# Minibinder design against a Floricoccus PhnB-like domain-containing protein

Target sequence: MAILNPYISYESAKDALDYYENVFSAKNVFRLPLTEGQAKEYNISDKKLDDTTMHGGFTVLGAQVYVSDNLFGAENNGPSNITLNIEIDNNNADEISAADRFYMLVRDSGQVTVTMPFQEQFWGGKMGAFTDKYGMKWTLHLAPQNPLRAAVEEG

Starting binder sequence: DDDDDDDRKVLDVFTWEDEDGNYVAIFRLYRVDDDGPELLVAQEFVFPGVTEEGFEEALAMILAQARFAYRRLTIRRVDPSELQ

Structure prediction before any mutation:
Amino acid sequence: MAILNPYISYESAKDALDYYENVFSAKNVFRLPLTEGQAKEYNISDKKLDDTTMHGGFTVLGAQVYVSDNLFGAENNGPSNITLNIEIDNNNADEISAADRFYMLVRDSGQVTVTMPFQEQFWGGKMGAFTDKYGMKWTLHLAPQNPLRAAVEEG
Amino acid sequence: DDDDDDDRKVLDVFTWEDEDGNYVAIFRLYRVDDDGPELLVAQEFVFPGVTEEGFEEALAMILAQARFAYRRLTIRRVDPSELQ
Repeated sequence: MAILNPYISYESAKDALDYYENVFSAKNVFRLPLTEGQAKEYNISDKKLDDTTMHGGFTVLGAQVYVSDNLFGAENNGPSNITLNIEIDNNNADEISAADRFYMLVRDSGQVTVTMPFQEQFWGGKMGAFTDKYGMKWTLHLAPQNPLRAAVEEG
Repeated sequence: DDDDDDDRKVLDVFTWEDEDGNYVAIFRLYRVDDDGPELLVAQEFVFPGVTEEGFEEALAMILAQARFAYRRLTIRRVDPSELQ
């Protein structure tokens, strides 16, 4: 069964991973720097090997994100039209508690722009939104446990 | 197929900027039938420290979720002077 994960390039994925670890309390943080062999193979001669990331990743509330440096692009346009939604199981108290603590940590860090406070919604769920310092948009979402007679129309 | 005249929902949205520069939204959700509207829930959201563009983006996300949650939803942006 296939899994879809965000794969995001940064000017410095090393710096981005430090940010997510410190600000988001990201877990399972790993980074594979550019090796001398790869630098020769790709004709990369003006980069400090230890500062260049070929592949890396982190998790937030169990959601996996992969990262790398933007080694082959002249310009980074950023992810203005993509939002990373973390879906929380509203029937799992541990997940709800973890999401609440995560939001408070991120909000209180002062290192994101909160665009929607994470709070209960009139349809019975919970939702919040914020933008990180790289312009990546994030949402936290809990579907209602017992939705108010809602119906989803086909199409 | 459930295309009968089932319960229809109306969502009134009242928005303004308060004295401190915060954006505020009040949502009132009604069920509408032959006996007229019945208020199901009302909620106030305060959006501190956001720009007008940021507020409209957040509002759009809320309204999209409401449209997903309710099959027969009419959304009305209502002048806040009409709050009751």

Every structure and every effect on binding here is a computational prediction, not a measurement.

The starting binder, 84 residues long, meets the target with three strands and a helix. Its Leu11, Phe27, Val41 and Ala66 gather around the target's Phe122. The helix lies across the target's Met116, Trp123, Met127 and His141, while the third strand runs beside the target's Gln119 to Gln121.

Each trial alters the baseline, the best design so far, and is compared with it. Residues numbered up to 84 below are the binder's; higher numbers are the target's.

## 1. Position 58

With histidine in place of Ala58 on the helix, predicted binding is about the same, and the baseline stays. Alanine rests against the target's Met116. Histidine instead packs against and hydrogen bonds to the target's Thr115, so the new bond may only compensate for the lost contact.

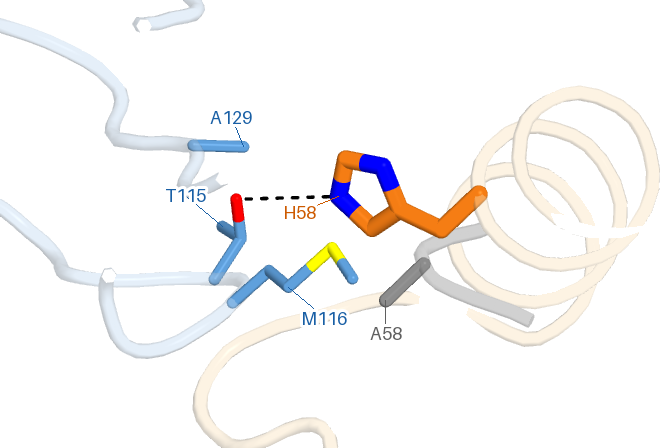
Histidine (new, orange) in place of Ala58 (old, gray), with the target's Thr115, Met116 and Ala129 in blue. Only one of the repeated predictions is pictured each time, with dashes for its possible hydrogen bonds; the text counts only contacts that most of the models share.

## 2. Position 68

Methionine in place of Phe68 also leaves predicted binding unchanged and is not kept. Neither side chain at this helix position holds a steady contact with the target. Ala58 and Met61 lose touch with the target's Met116, at no evident cost.

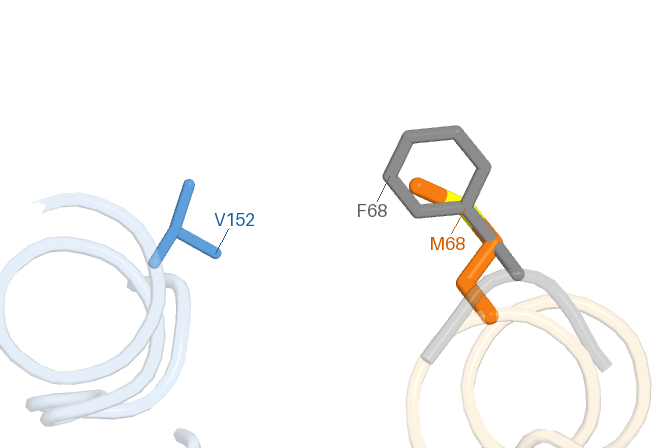
Methionine in place of Phe68, with the target's Val152.

## 3. Position 27

Tyrosine in place of Phe27, on the second strand, is predicted to bind about as tightly, so phenylalanine stays. Both rings lie against the target's Phe122, and the added hydroxyl finds no partner on the target.

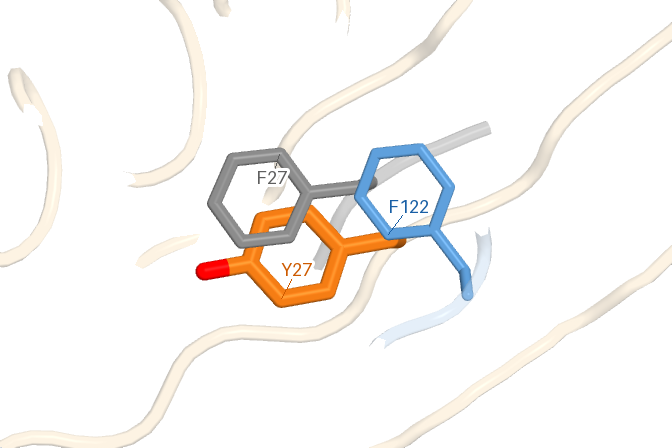
Tyrosine in place of Phe27, with the target's Phe122.

## 4. Position 31

Glutamate in place of Arg31 makes no real difference to predicted binding and is dropped. This second-strand position has no lasting target contact with either charge, which probably explains its tolerance.

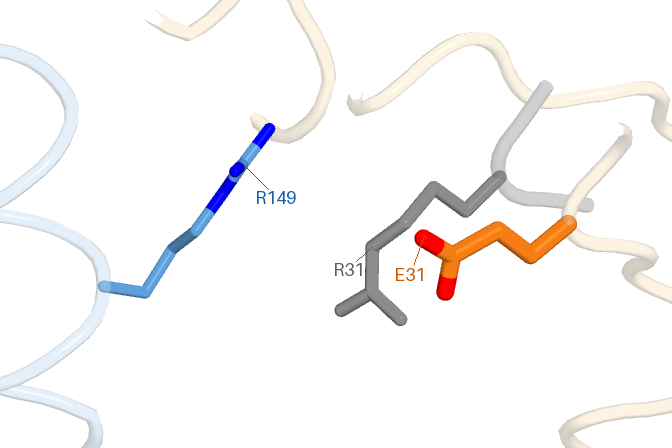
Glutamate in place of Arg31, with the target's Arg149.

## 5. Positions 45, 48 and 66

This trial puts glutamine in place of Phe45, leucine in place of Pro48 and glycine in place of Ala66. The design is predicted to bind more tightly and becomes the baseline.

On the third strand, Phe45 packs against the target's Gln119 and Gln121, whereas glutamine hydrogen bonds to Gln121. In the following loop, proline has no steady contact, but leucine lies against the target's Val114, Thr115 and Pro117 and forms a backbone-to-backbone hydrogen bond with Thr115. Unlike proline, it has a backbone NH to offer. On the helix, Gly66 gives up most of alanine's contact with the target's Phe122.

The binder also shifts, gaining a hydrogen bond between Glu44's backbone and the target's Gln119 and losing Glu57's salt bridge to the target's Lys137. No single change can be credited.

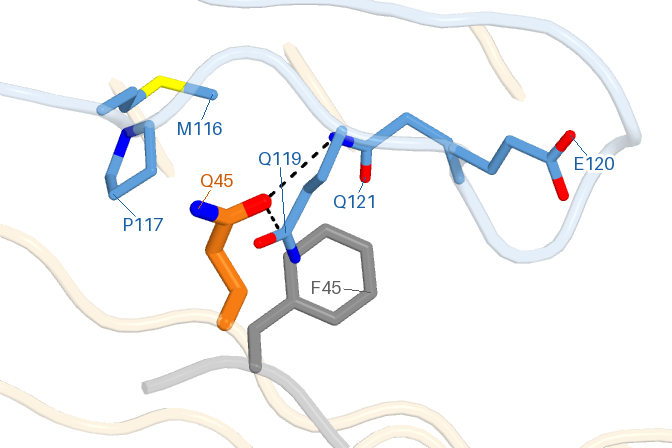
Glutamine in place of Phe45, with the target's Met116, Pro117, Gln119, Glu120 and Gln121.

## 6. Positions 45, 48 and 66

With leucine in place of Gln45, proline in place of Leu48 and alanine in place of Gly66, predicted binding is level with the baseline, which stays. Leu45 packs against the target's Gln119, Pro48 only grazes Pro117, and Ala66 returns to Phe122. As the binder shifts, hydrogen bonds to the target's Thr115, Gln119 and Gln121 disappear, while Ala58 and Met61 regain its Met116. Nonpolar packing seems able to stand in for those bonds here.

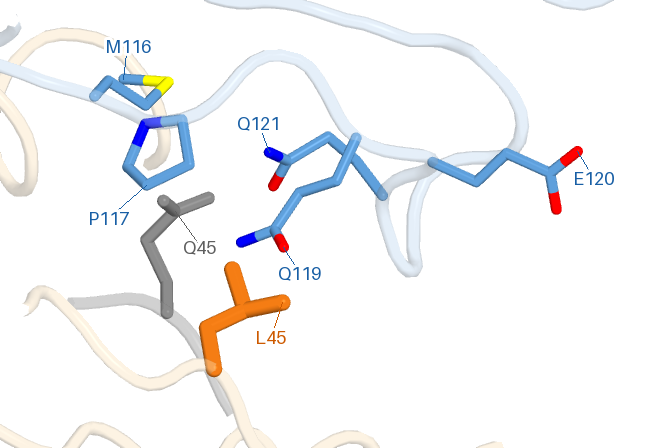
Leucine in place of Gln45, with the target's Met116, Pro117, Gln119, Glu120 and Gln121.

## 7. Position 40

Valine in place of Leu40 is predicted to bind far more weakly and is discarded. The variant has no reliable placement on the target. Leu40, on the third strand, makes no steady target contact, so the contacts do not explain the drop.

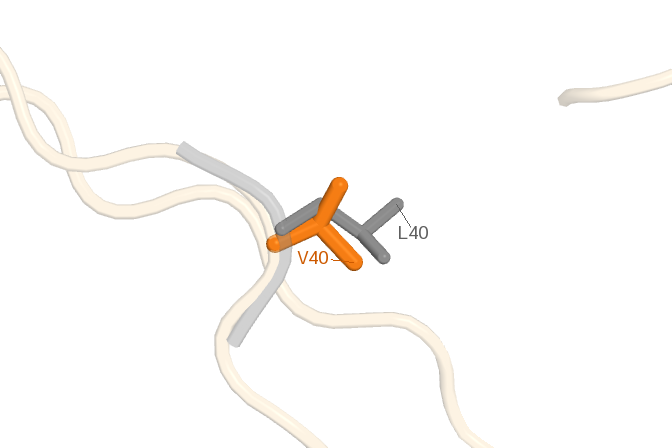
Valine in place of Leu40, laid onto the earlier design's pose, with no target residue near enough to draw.

## 8. Positions 27, 48 and 70

A design with arginine in place of Phe27, threonine in place of Leu48 and tryptophan in place of Tyr70 is predicted to bind much more weakly and is not kept. Its position on the target is uncertain. In the baseline, Phe27 and the loop residue Tyr70 touch the target's Phe122, and Leu48 sits by its Thr115. A charge beside Phe122 could be costly, but any of the changes may be responsible.

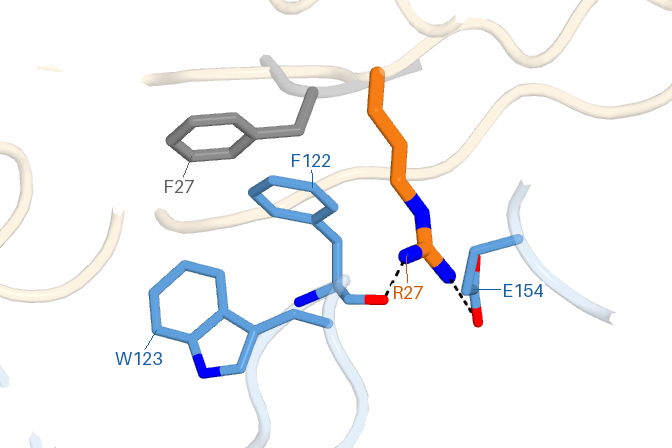
Arginine in place of Phe27, with the target's Phe122, Trp123 and Glu154.

## 9. Position 48

With valine in place of Leu48, predicted binding is far weaker, and leucine stays. No dependable bound structure emerges. The shorter, β-branched valine may fit poorly where leucine meets the target's Val114, Thr115 and Pro117. Proline is tolerated alongside other changes in trial 6, so leucine's contacts are not needed in every setting.

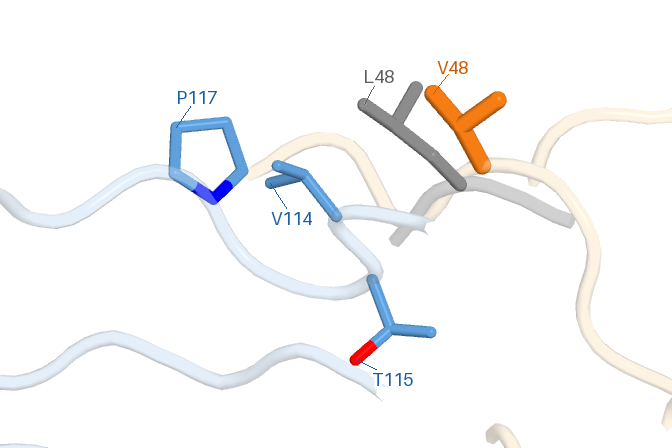
Valine in place of Leu48, laid onto the earlier design's pose, with the target's Val114, Thr115 and Pro117.

## 10. Position 65

Alanine in place of Gln65 is predicted to bind far more weakly and is set aside. The complex can no longer be modelled with confidence. Gln65 reaches from the helix to pack against the target's Trp123 and His141 and hydrogen bond to His141. Alanine lacks both the length and the amide, which suggests that glutamine anchors the helix.

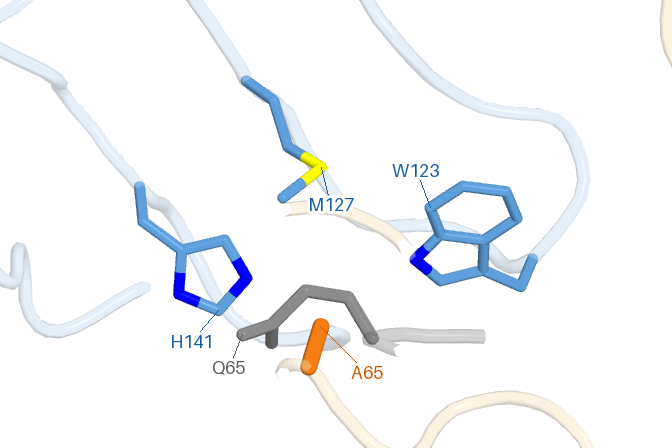
Alanine in place of Gln65, with the target's Trp123, Met127 and His141.

## 11. Position 68

Leucine in place of Phe68 gives much weaker predicted binding and is not adopted. In this baseline, unlike the starting design, the ring lies against the target's Trp123 and Pro144. The variant finds no convincing placement, so what leucine does there is unclear.

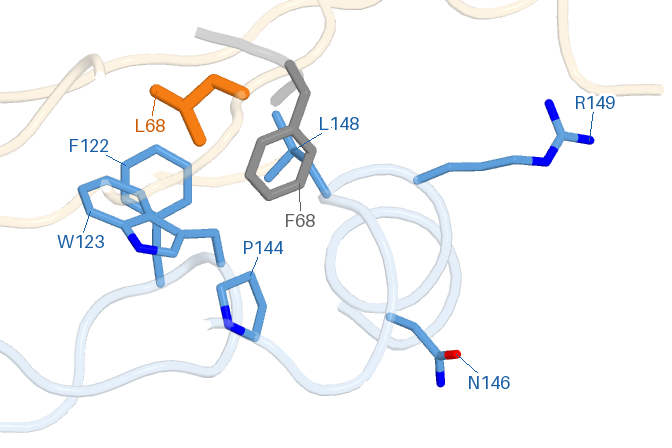
Leucine in place of Phe68, with the target's Phe122, Trp123, Pro144, Asn146, Leu148 and Arg149.

## 12. Position 68

With arginine in place of Phe68, the design is predicted to bind more tightly and becomes the baseline. Arginine gives up the ring's contacts with the target's Trp123 and Pro144 and makes no steady ones itself. The binder shifts, bringing Leu29 onto the target's Phe122, Gln45 onto Gln119 and Met61 onto Met116, while hydrogen bonds from Gln43, Glu44 and Leu48 are lost.

The benefit is presumably indirect, perhaps because arginine is comfortable facing solvent. Since the ring's contacts prove dispensable, their loss alone cannot explain the leucine result.

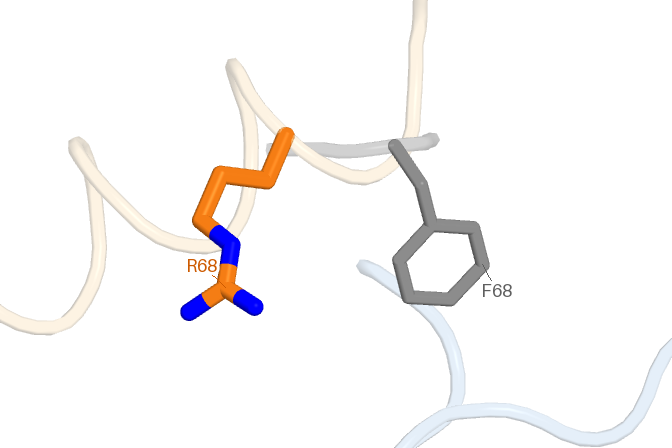
Arginine in place of Phe68, with the old binder laid onto the new pose and no target residue near enough to draw.

## 13. Positions 47, 62 and 69

Here the binder carries glutamate in place of Phe47, phenylalanine in place of Ile62 and tyrosine in place of Ala69. It is predicted to bind far more weakly, and the baseline stays.

On the third strand, Phe47 covers the target's Met116, whereas glutamate only brushes Pro117. On the helix, Phe62 keeps isoleucine's neighbors but loses its backbone hydrogen bond to the target's Trp123. Tyr69 reaches the target's Trp123, His141, Ala143 and Pro144, where alanine makes little contact. The binder shifts, and Leu29 and Val41 leave the target's Phe122. Lost nonpolar cover may outweigh the added aromatic contacts, though the changes cannot be separated.

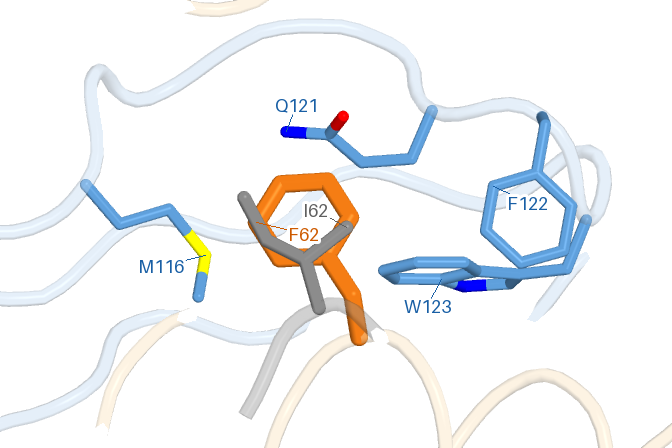
Phenylalanine in place of Ile62, with the target's Met116, Gln121, Phe122 and Trp123.

## 14. Position 58

Histidine in place of Ala58, tried on the current baseline, is predicted to bind far more tightly and is carried forward. It packs against and hydrogen bonds to the target's Thr115 while keeping alanine's contact with Met116. The binder shifts: Glu44's backbone bonds to the target's Gln119 again, and Gln45 gains packing against Met116 and a hydrogen bond to the backbone of Pro117.

In trial 1, histidine reaches Thr115 but leaves Met116. Its polar ring probably pays off here because the intervening changes let it meet both and let the third strand settle against the target.

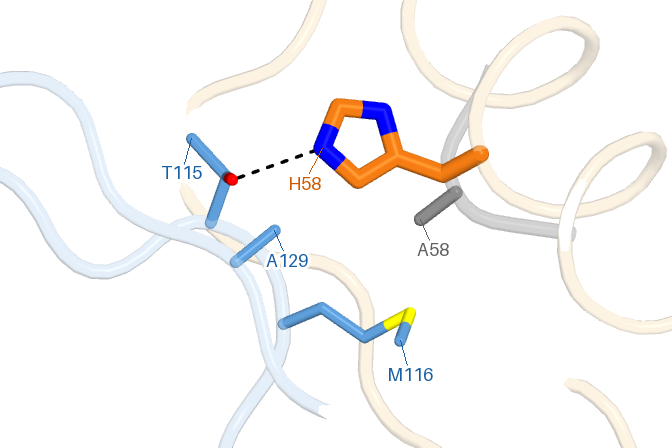
Histidine in place of Ala58, with the target's Thr115, Met116 and Ala129.

## 15. Positions 9, 27 and 69

With tryptophan in place of Lys9, proline in place of Phe27 and tyrosine in place of Ala69, the design is predicted to bind more weakly and is dropped. On the first strand, Trp9 reaches the target's Arg149, Ala150 and Glu153, where lysine has no steady contact. Pro27 still touches the target's Phe122. Tyr69 packs against the target's Trp123, His141, Ala143 and Pro144 and hydrogen bonds to His141, and Arg68 gains a salt bridge to its Glu87.

Against these gains, Gln45 loses its bond to the target's Pro117. Proline may also distort the second strand, but no change is tested alone.

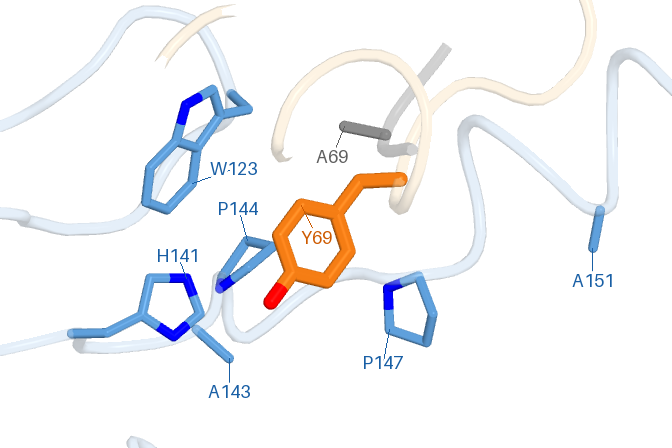
Tyrosine in place of Ala69, with the target's Trp123, His141, Ala143, Pro144, Pro147 and Ala151.

## 16. Position 45

Asparagine in place of Gln45 weakens predicted binding, so glutamine stays. Gln45 packs against the target's Met116 and Gln119 and hydrogen bonds to Gln119, Gln121 and the backbone of Pro117. Asparagine holds none of these contacts. It has the same amide on a side chain one carbon shorter, and apparently cannot reach.

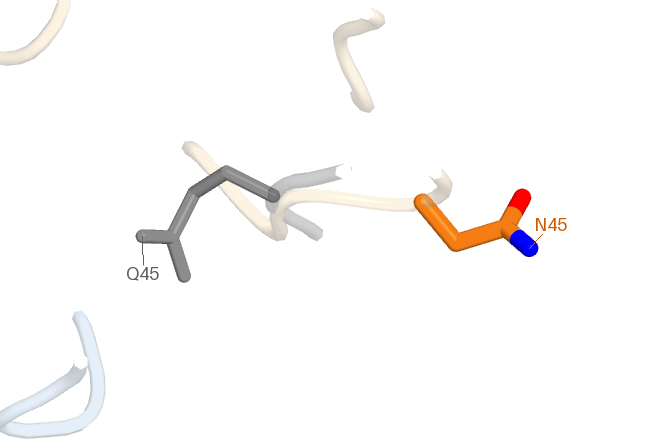
Asparagine in place of Gln45, with the old binder laid onto the new pose and no target residue near enough to draw.

## 17. Position 45

Methionine in place of Gln45 is predicted to bind far more weakly and is discarded. It is long enough to pack against the target's Met116 and Gln121 but makes none of glutamine's hydrogen bonds. Nearby, Glu44 and Leu48 lose their backbone bonds to the target's Gln119 and Thr115. This pose appears to need both reach and an amide, although leucine is tolerated in the different arrangement of trial 6.

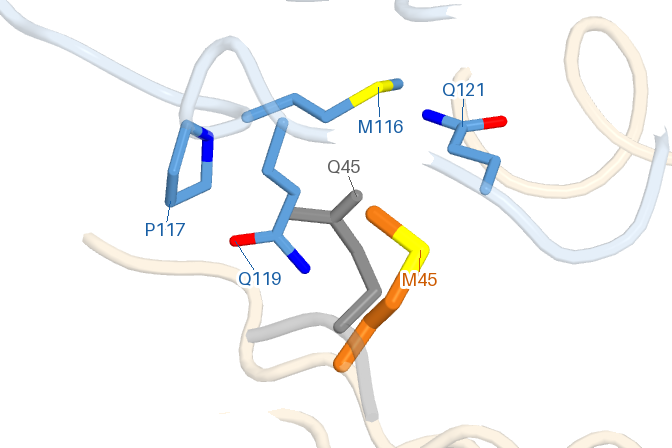
Methionine in place of Gln45, with the target's Met116, Pro117, Gln119 and Gln121.

## 18. Position 40

Valine in place of Leu40 leaves predicted binding about the same on this baseline and is not kept. Neither residue steadily touches the target, and a few hydrogen bonds elsewhere come and go. The contrast with trial 7 suggests that the earlier drop depends on that baseline, rather than on a general need for leucine.

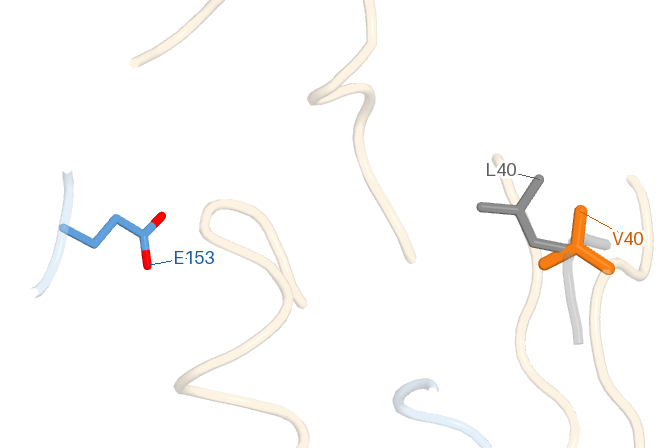
Valine in place of Leu40, with the target's Glu153.

## 19. Position 43

With threonine in place of Gln43, predicted binding is essentially unchanged, and the baseline stays. In this pose, either third-strand residue only skims the target's Glu120, Gln121 and Phe122, so shortening it probably costs little. Gln45 loses its hydrogen bond to the target's Gln119, while Ile62 gains contact with Gln121.

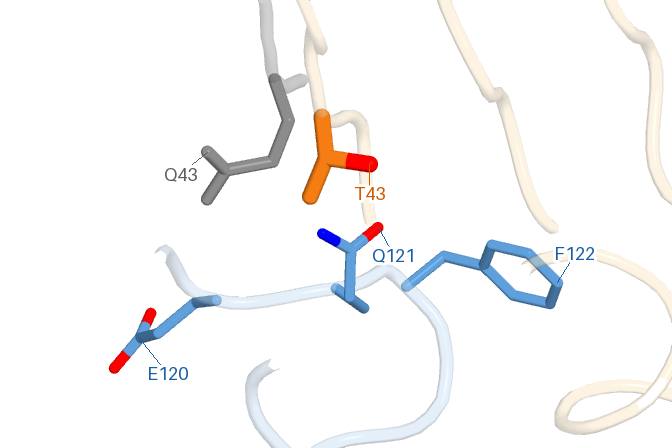
Threonine in place of Gln43, with the target's Glu120, Gln121 and Phe122.

## The best design and what the target wants

The best design comes from trial 14 and differs from the start by Gln45, Leu48, His58, Gly66 and Arg68. It is predicted to bind far more tightly than the starting design, with a confidently modelled interface.

Final binder sequence: DDDDDDDRKVLDVFTWEDEDGNYVAIFRLYRVDDDGPELLVAQEQVFLGVTEEGFEEHLAMILAQGRRAYRRLTIRRVDPSELQ

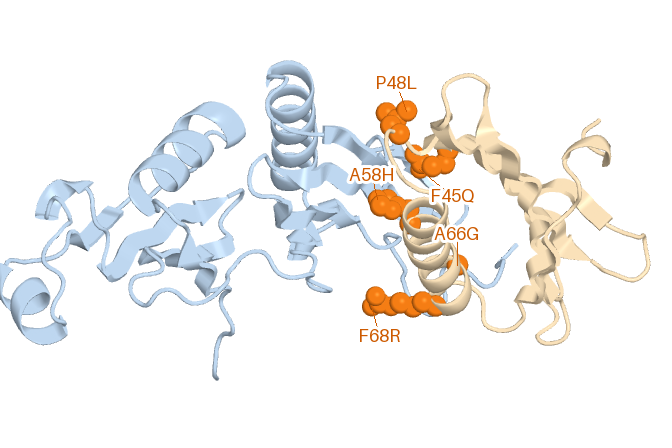
The whole final complex, with the target in pale blue, the binder in pale orange and the side chains that differ from the start as orange spheres.

The predictions favor nonpolar cover for the target's exposed hydrophobic residues. The binder's Leu11, Phe27, Val41 and Ile62 surround Phe122, with tyrosine an equal alternative at 27 in the starting design. Phe47 and Ile62 cover the target's Met116, Met61 meets Met127, and Tyr70 lies against Trp123.

They also favor polar side chains of the right reach: glutamine at 45 for the target's Pro117, Gln119 and Gln121, histidine at 58 for Thr115 and Met116, and glutamine at 65 for Trp123 and His141. Leucine suits the loop at 48, where its backbone pairs with the target's Thr115. Arginine is preferred at 68 despite making no steady contact.

The predictions argue against asparagine or methionine at 45, valine at 48, alanine at 65 and leucine at 68. Combinations with arginine or proline at 27, glutamate at 47 or tyrosine at 69 also fare poorly, though no residue among these is isolated as the cause. Extra contacts alone do not ensure tighter predicted binding, and a change judged on one baseline can behave quite differently on another.